# Side-chain swaps in an antibody Fv against a CBS domain-containing protein

The site on this CBS domain-containing protein from Streptosporangiales poses a mixed chemical problem. Its strands present backbone groups and nonpolar side chains, with arginines and glutamates close by, so a binder must cover a greasy surface without leaving polar groups buried and unpaired. Every structure and binding outcome described here comes from computation, and nothing has been measured.

Target sequence: MRISNVYRPMIFGCQADERLPQVARRMTERNVGALAVLEGEQVTGVITERDLAEAMATCRDPVTVTAAAFASTELRTARLDEDTRDVARRMLEAGVRHMPVDEDGRLVGMVSMRDLLAVETWAS

Starting Fv: VH: QVQLVQSGAEVKKPGSSVKVSCKASGYTFLNHYMNWVRQAPGQGLEYLGIIYTIVGQTNYNEKFKGRVTITADKSTSTAYMELSSLRSEDTAVYYCARDSSLLIVDGDGFSVWGQGTMVTVSS VL: DVVMTQSPLSLPVTLGQPASISCRSSQSLVDEYNMKYLYWFQQRPGQSPRRLIYQVSNRASGVPDRFSGSGSGTDFTLKISRVEAEDVGVYYCMQSRYFPVTFGQGTKLEIK

Structure prediction before any mutation:
Amino acid sequence: MRISNVYRPMIFGCQADERLPQVARRMTERNVGALAVLEGEQVTGVITERDLAEAMATCRDPVTVTAAAFASTELRTARLDEDTRDVARRMLEAGVRHMPVDEDGRLVGMVSMRDLLAVETWAS
Amino acid sequence: QVQLVQSGAEVKKPGSSVKVSCKASGYTFLNHYMNWVRQAPGQGLEYLGIIYTIVGQTNYNEKFKGRVTITADKSTSTAYMELSSLRSEDTAVYYCARDSSLLIVDGDGFSVWGQGTMVTVSS
Amino acid sequence: DVVMTQSPLSLPVTLGQPASISCRSSQSLVDEYNMKYLYWFQQRPGQSPRRLIYQVSNRASGVPDRFSGSGSGTDFTLKISRVEAEDVGVYYCMQSRYFPVTFGQGTKLEIK
Repeated sequence: MRISNVYRPMIFGCQADERLPQVARRMTERNVGALAVLEGEQVTGVITERDLAEAMATCRDPVTVTAAAFASTELRTARLDEDTRDVARRMLEAGVRHMPVDEDGRLVGMVSMRDLLAVETWAS
Repeated sequence: QVQLVQSGAEVKKPGSSVKVSCKASGYTFLNHYMNWVRQAPGQGLEYLGIIYTIVGQTNYNEKFKGRVTITADKSTSTAYMELSSLRSEDTAVYYCARDSSLLIVDGDGFSVWGQGTMVTVSS
Repeated sequence: DVVMTQSPLSLPVTLGQPASISCRSSQSLVDEYNMKYLYWFQQRPGQSPRRLIYQVSNRASGVPDRFSGSGSGTDFTLKISRVEAEDVGVYYCMQSRYFPVTFGQGTKLEIK
């Protein structure tokens, strides 16, 4: 099955100038392990639970650190035309529960491991 | 400054088609999806469908599937709704309504509505 | 389709008194991301709908604080603490968790 059949056409995000405690609250509220980082309406990076843990381990005062300071600009994405099993394998290998979906260099949505497993169960 | 400006009122005969435009301004058109809703005189709100503007995908309320076509023109920041095989019960005010951003920070759906376009279907 | 049931459908209120509108959905409106897909709209006579409340309880920008939303799962309430003359109109709840989007029947608020 293709990612275009199972992706959600929405991505949760935060503003680049948000402090890490608020970023963590957003992740917890939405049950997600990653957020897009925005300057205005433009995605400039992604921040993850792993990034939050790194900030807690390395920063003297994490409450003053912004999402922009820890966001990654290198995105792991799924394409709309990718096979769902290949994406699930890549997510499992990377240890992530959610992955942004790309179309022609633009983020267009998100897939979750839960959604991919639902498709695999139905197909079997 | 966010605005949705719709095309003017139309009077149509049964069996014909109507195409309503919705021109967006004050925001990045492709970052928000567009919904279409109608309201018959003295009645409640009824949902027609959505265009996911960035990928061009559509989803239509089954009640109107086969008669409704929703499109978007990114170069003019304009969404369109076309309803074919018009009947007298299609007489209504038709609204476009901006959905949430693809990029959800605080959640946002149906935040801005067009002024409405009256479509009257009469013999 | 998710059925949205409003009550009352007609709500005459004395100026300055509170008003309360109930909305019930046939299915839960909370997804796995804890998004809460329940919205309230106001439609004044002759106007387009205006969003009052998003995600159950968040007041939209420019909406007076006399409007509040609450609820859980399938039962939701819009409250107006003190009705003003400008509040006359029809109020709709809406769900967008399940396609197609569906609305309640509307509650017409009038001043006695």

Numbering is sequential along each chain rather than by an antibody scheme. Each design is compared with the parent sequence, the best variant up to that point.

## VH Y33L

For binding to the target, VH Y33L is predicted to be beneficial. In CDR-H1, Tyr33 lies against target Pro9 and hydrogen bonds to its backbone, whereas leucine only grazes it. Nearby, VH Tyr52 gains packing against target Tyr7 and Val108 and a hydrogen bond to the Val108 backbone.

The smaller residue may let Tyr52 settle closer. That gain appears to outweigh the loss of the hydrogen bond from VH Asn31 to target Glu41, and of packing by VH Leu102 and Val105 against target Met10 and Gly13, respectively. The swap is carried forward.

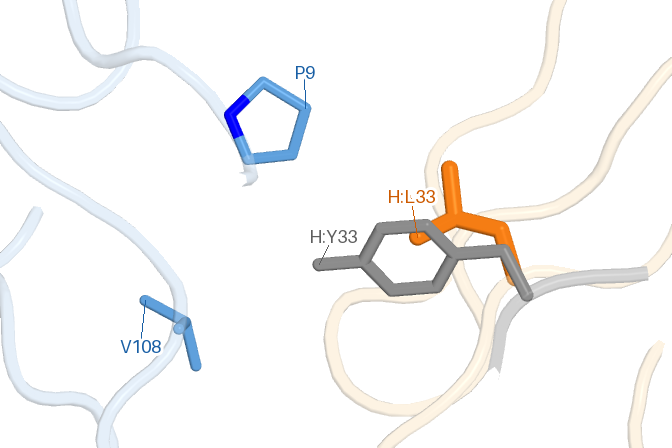
VH Y33L near target Pro9 and Val108, with the old side chain gray, the new one orange and target residues blue. These views use one predicted model apiece and draw its polar contacts as dashes; the text goes by what most predictions agree on, which may be fewer bonds.

## VH L103V/G109T

If VH L103V/G109T is made, predicted binding is likely to be far poorer. In the parent's CDR-H3, Leu103 nestles against target Ile11, Leu38 and Val43, while Gly109 has no lasting contact. The variant cannot be placed reliably on the target, and this design alone cannot show which swap is responsible.

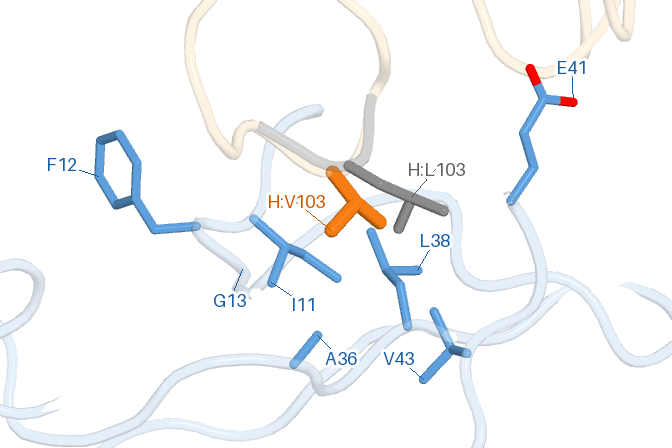
VH L103V with target Ile11, Leu38, Val43 and their neighbors.

## VH G109T

With VH G109T alone, the complex is expected to form much less readily. No dependable binding geometry emerges, so this swap is enough to account for the preceding result. Direct contacts do not explain the loss. Glycine may permit a CDR-H3 backbone shape or a tight fit that the branched threonine cannot.

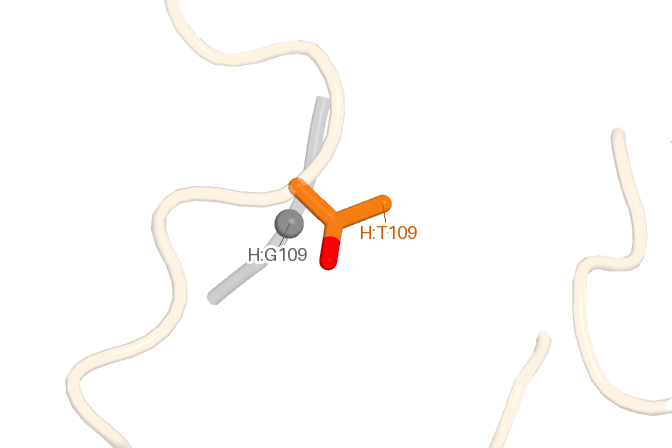
VH G109T, with no target residue close enough to be drawn.

## VH N31W/VL Q55W

In the model, the VH N31W/VL Q55W variant looks like a far worse binder than the parent sequence. VH Asn31 in CDR-H1 only brushes target Glu41 and Arg106, as VL Gln55 in CDR-L2 does target Arg30. With the tryptophans, the bound arrangement is uncertain. Large rings may crowd these polar margins, although neither swap is tested alone.

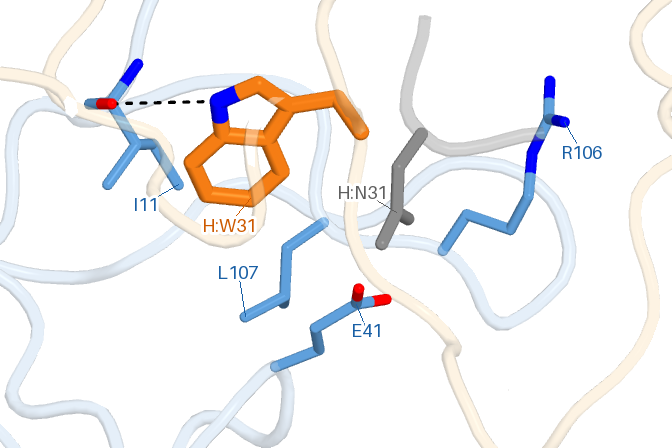
VH N31W beside target Ile11, Glu41, Arg106 and Leu107.

## VH Q57K

For VH Q57K, the consequence is that computed binding worsens. Gln57 in CDR-H2 hydrogen bonds to target Tyr7, whereas lysine finds no stable partner. VH Tyr52 also loses its contacts with target Tyr7 and Val108, including the backbone hydrogen bond. The neutral amide, which can both donate and accept hydrogen bonds, probably helps seat this loop.

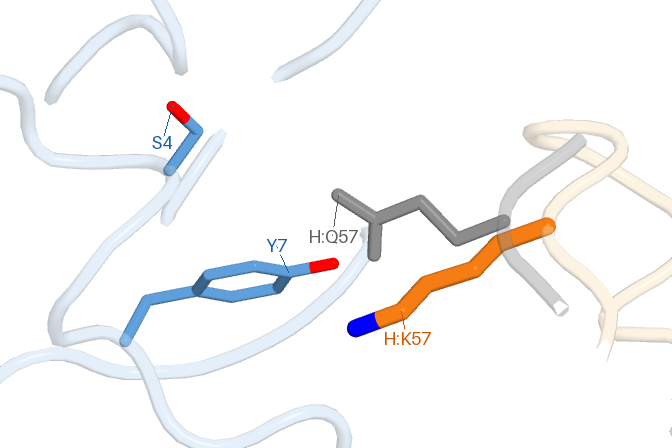
VH Q57K near target Ser4 and Tyr7.

## VH Y27R/V55Y

For predicted binding, VH Y27R/V55Y is strongly detrimental. Tyr27 in CDR-H1 has no persistent target contact, while Val55 in CDR-H2 rests against target Leu80 and Val108. The variant yields no trustworthy complex. Tyrosine may be too large for that nonpolar patch, or arginine may disturb CDR-H1, and the two effects cannot be separated.

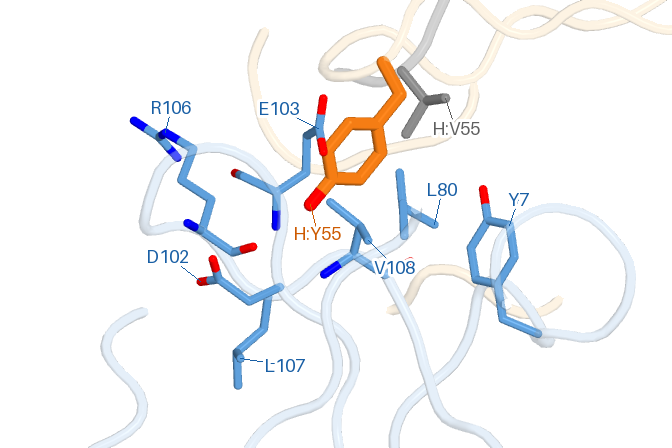
VH V55Y, laid onto the parent's pose, with target residues including Leu80, Arg106 and Val108.

## VH L103Q

If VH L103Q is made, binding is expected to be much poorer. Leucine fits the hydrophobic cluster of target Ile11, Leu38 and Val43, but the glutamine variant has no well-defined placement. A likely reason is the cost of stripping water from an amide among side chains that cannot hydrogen bond to it.

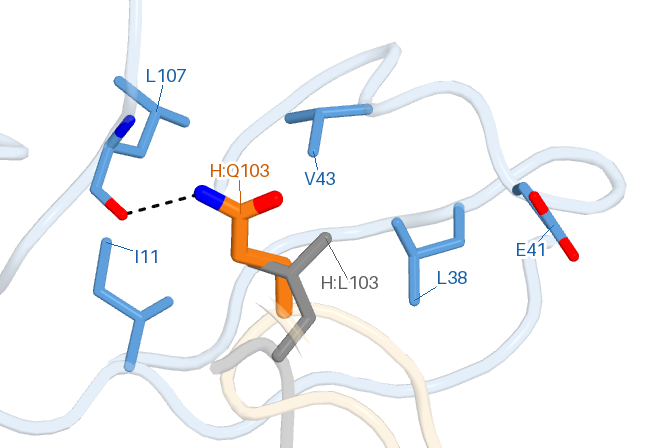
VH L103Q among target Ile11, Leu38, Glu41, Val43 and Leu107.

## VL S96N

Upon the VL S96N swap, the complex is predicted to form far less readily. Neither serine nor asparagine at this CDR-L3 position engages the target steadily. Elsewhere, VH Tyr52 loses its hold on target Tyr7 and Val108, while VH Val55 and Val105 gain packing against target Glu103 and Gly13, respectively. This suggests an indirect shift in how the Fv sits, though the contacts do not reveal its cause.

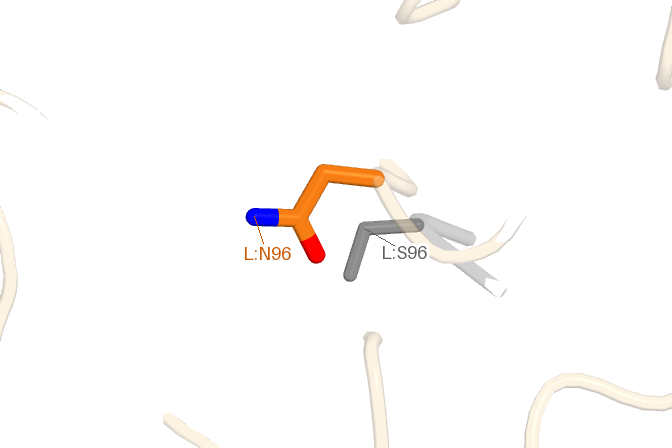
VL S96N, with no target residue near enough to appear.

## VH S100R

The VH S100R variant looks like a better predicted binder than the parent sequence. Ser100 in CDR-H3 makes no sustained contact, whereas arginine hydrogen bonds to the backbone of target Pro9. VH Val105 also regains its packing against target Gly13. The longer side chain plausibly brings a donor to a carbonyl beyond serine's reach. This swap joins VH Y33L in the parent sequence.

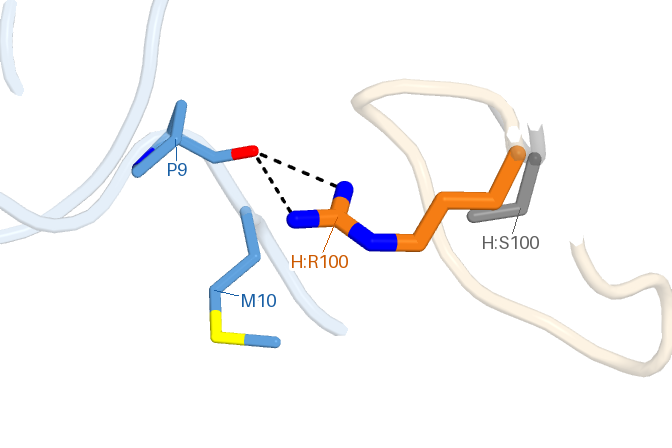
VH S100R beside target Pro9 and Met10.

## VH V105E

With VH V105E, modelled binding worsens sharply. Val105 in CDR-H3 lies against target Gly13 and Cys14, and its backbone hydrogen bonds to target Arg26. The glutamate variant gives no reliable bound structure. Despite the nearby arginine, a carboxylate seems ill suited to such close packing against the strand.

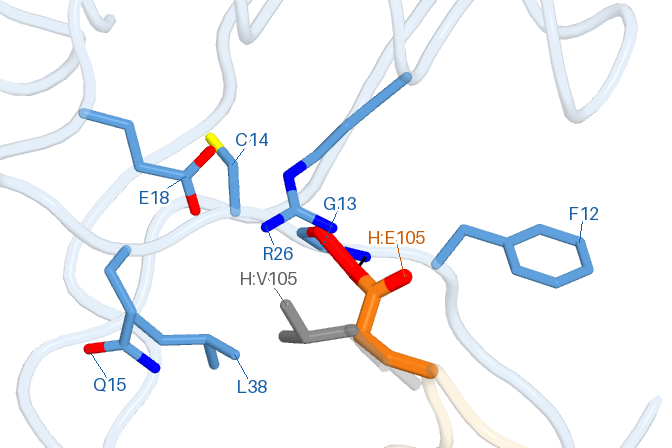
VH V105E with target residues including Gly13, Cys14, Glu18 and Arg26.

## VH V105N

For binding to the target, VH V105N is computed to be highly detrimental. Again the Fv cannot be positioned with confidence. Asparagine is uncharged and close to valine in size, so charge alone cannot explain both results. The surface at target Gly13 and Cys14 more likely prefers a nonpolar residue, and valine's tendency toward an extended backbone may also help.

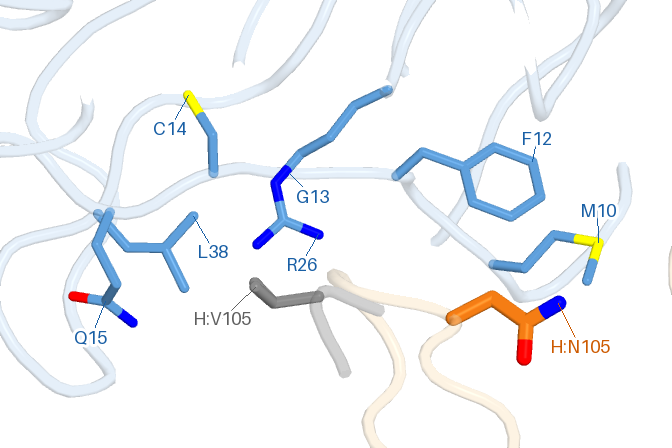
VH V105N, overlaid on the parent's pose, near target Gly13, Cys14, Arg26 and their neighbors.

## VH D106K

If VH D106K is made, binding is predicted to be far poorer. Asp106 in CDR-H3 forms a salt bridge with target Arg26, while lysine keeps no regular contact and is presumably repelled. Packing is also lost between VH Ile54 and target Val108, and between VL Tyr33 and target Met110. A new salt bridge from VL Glu32 to target Arg114 does not compensate.

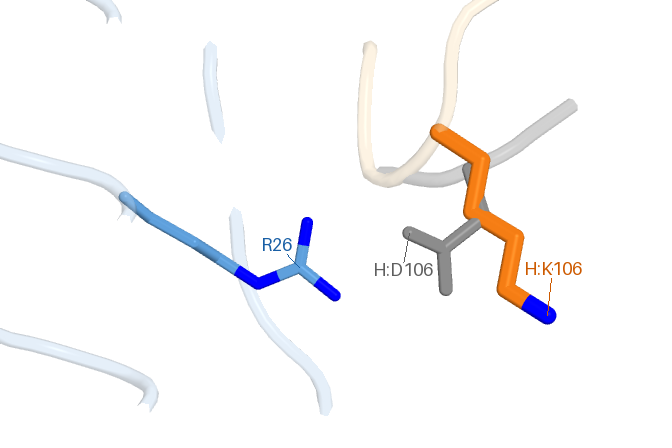
VH D106K beside target Arg26.

## VH L103G

Upon the VH L103G swap, the modelled complex forms much less readily. Glycine removes the side chain that covers target Ile11, Leu38 and Val43, and no convincing pose remains. Together with the glutamine result, this suggests a need for nonpolar bulk here, although added loop flexibility may contribute.

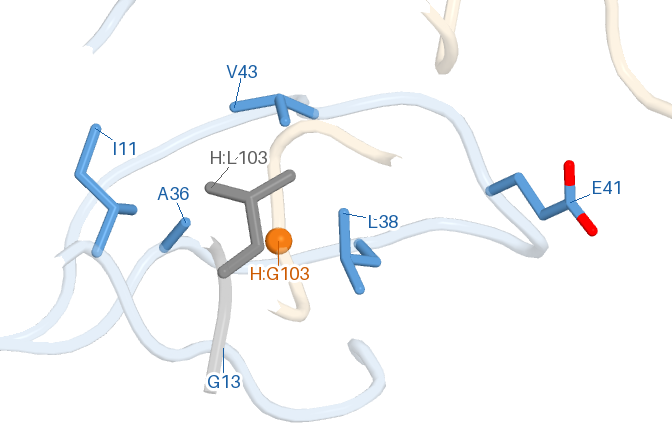
VH L103G with target residues including Ile11, Leu38 and Val43.

## VH L102I/L103V

The VH L102I/L103V variant looks, by prediction, like a better binder than the parent sequence. VH Ile102 preserves the backbone pairing with target Ile11 and packs against target Val108, where leucine touches target Pro9. VH Val103 keeps contact with target Leu38 but gives up Ile11 and Val43.

Both new residues are β-branched and may favor the extended shape that pairs CDR-H3 with the target strand, though neither can be credited alone. Valine is thus acceptable at VH 103 in this setting, consistent with G109T causing the earlier loss. Both swaps are carried forward.

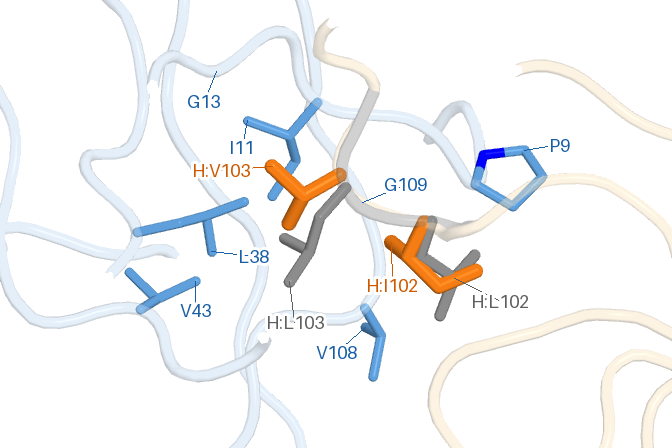
VH L102I/L103V with target residues including Pro9, Ile11, Leu38, Val43 and Val108.

## VH V105Y/VL Y33L

For VH V105Y/VL Y33L, the consequence is that predicted binding worsens greatly. In the parent, VH Val105 fits against target Gly13 and Cys14. VL Tyr33 in CDR-L1 sits among target Phe12, Val32, His98 and Met110 and hydrogen bonds to His98. The variant has no credible placement. Crowding at VH 105, loss of the ring and hydroxyl at VL 33, or both could be responsible.

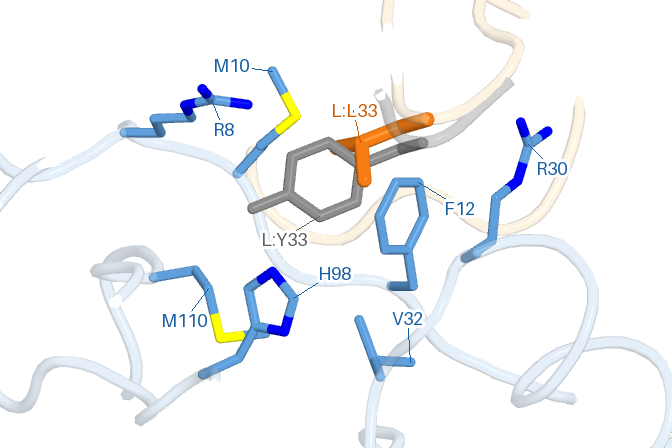
VL Y33L with target residues including Phe12, Val32, His98 and Met110.

## VH Y33L/S100R/L102I/L103V

The best design overall carries VH Y33L/S100R/L102I/L103V with VL unchanged. It is predicted to bind far better than the starting Fv, and its interface is modelled with confidence.

Final Fv: VH: QVQLVQSGAEVKKPGSSVKVSCKASGYTFLNHLMNWVRQAPGQGLEYLGIIYTIVGQTNYNEKFKGRVTITADKSTSTAYMELSSLRSEDTAVYYCARDRSIVIVDGDGFSVWGQGTMVTVSS VL: DVVMTQSPLSLPVTLGQPASISCRSSQSLVDEYNMKYLYWFQQRPGQSPRRLIYQVSNRASGVPDRFSGSGSGTDFTLKISRVEAEDVGVYYCMQSRYFPVTFGQGTKLEIK

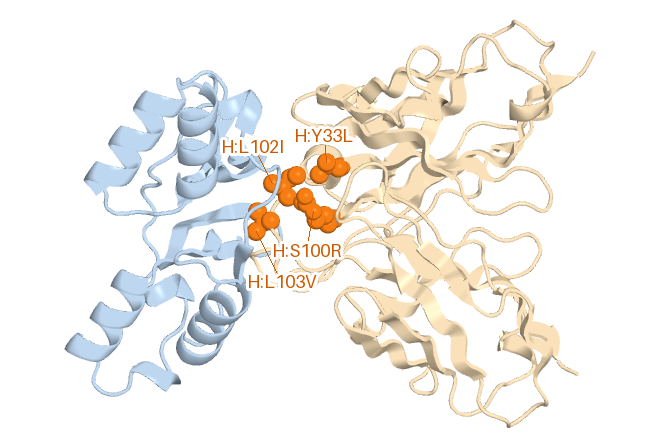
The whole final complex, with the target pale blue, the binder pale orange and side chains that differ from the start as orange spheres.

## What the target wants from a binder

The predictions favor a CDR-H3 whose backbone, at VH 102 and 104, pairs with that of target Ile11 and Gly13. Aliphatic side chains suit VH 102 to 105, flanked by Arg100 reaching the target Pro9 backbone and Asp106 pairing with target Arg26.

In CDR-H2, the favored arrangement has aromatic Tyr52 against target Tyr7, Pro9 and Val108, nonpolar Ile54 and Val55 over target Val108, and the Gln57 amide bonded to target Tyr7. Leucine is preferred to tyrosine at nearby VH 33. VL Tyr33 and Met35 cover target Phe12, and VL Glu32 pairs with target Arg8, although no single swap tests these roles.

The predictions disfavor polar residues at VH 103 and 105, glycine at VH 103, and lysine at VH 57 or 106. Added aromatic bulk also fares poorly, but is examined only in paired swaps. VH Gly109 and VL Ser96 are best retained, even though neither makes steady contact with the target.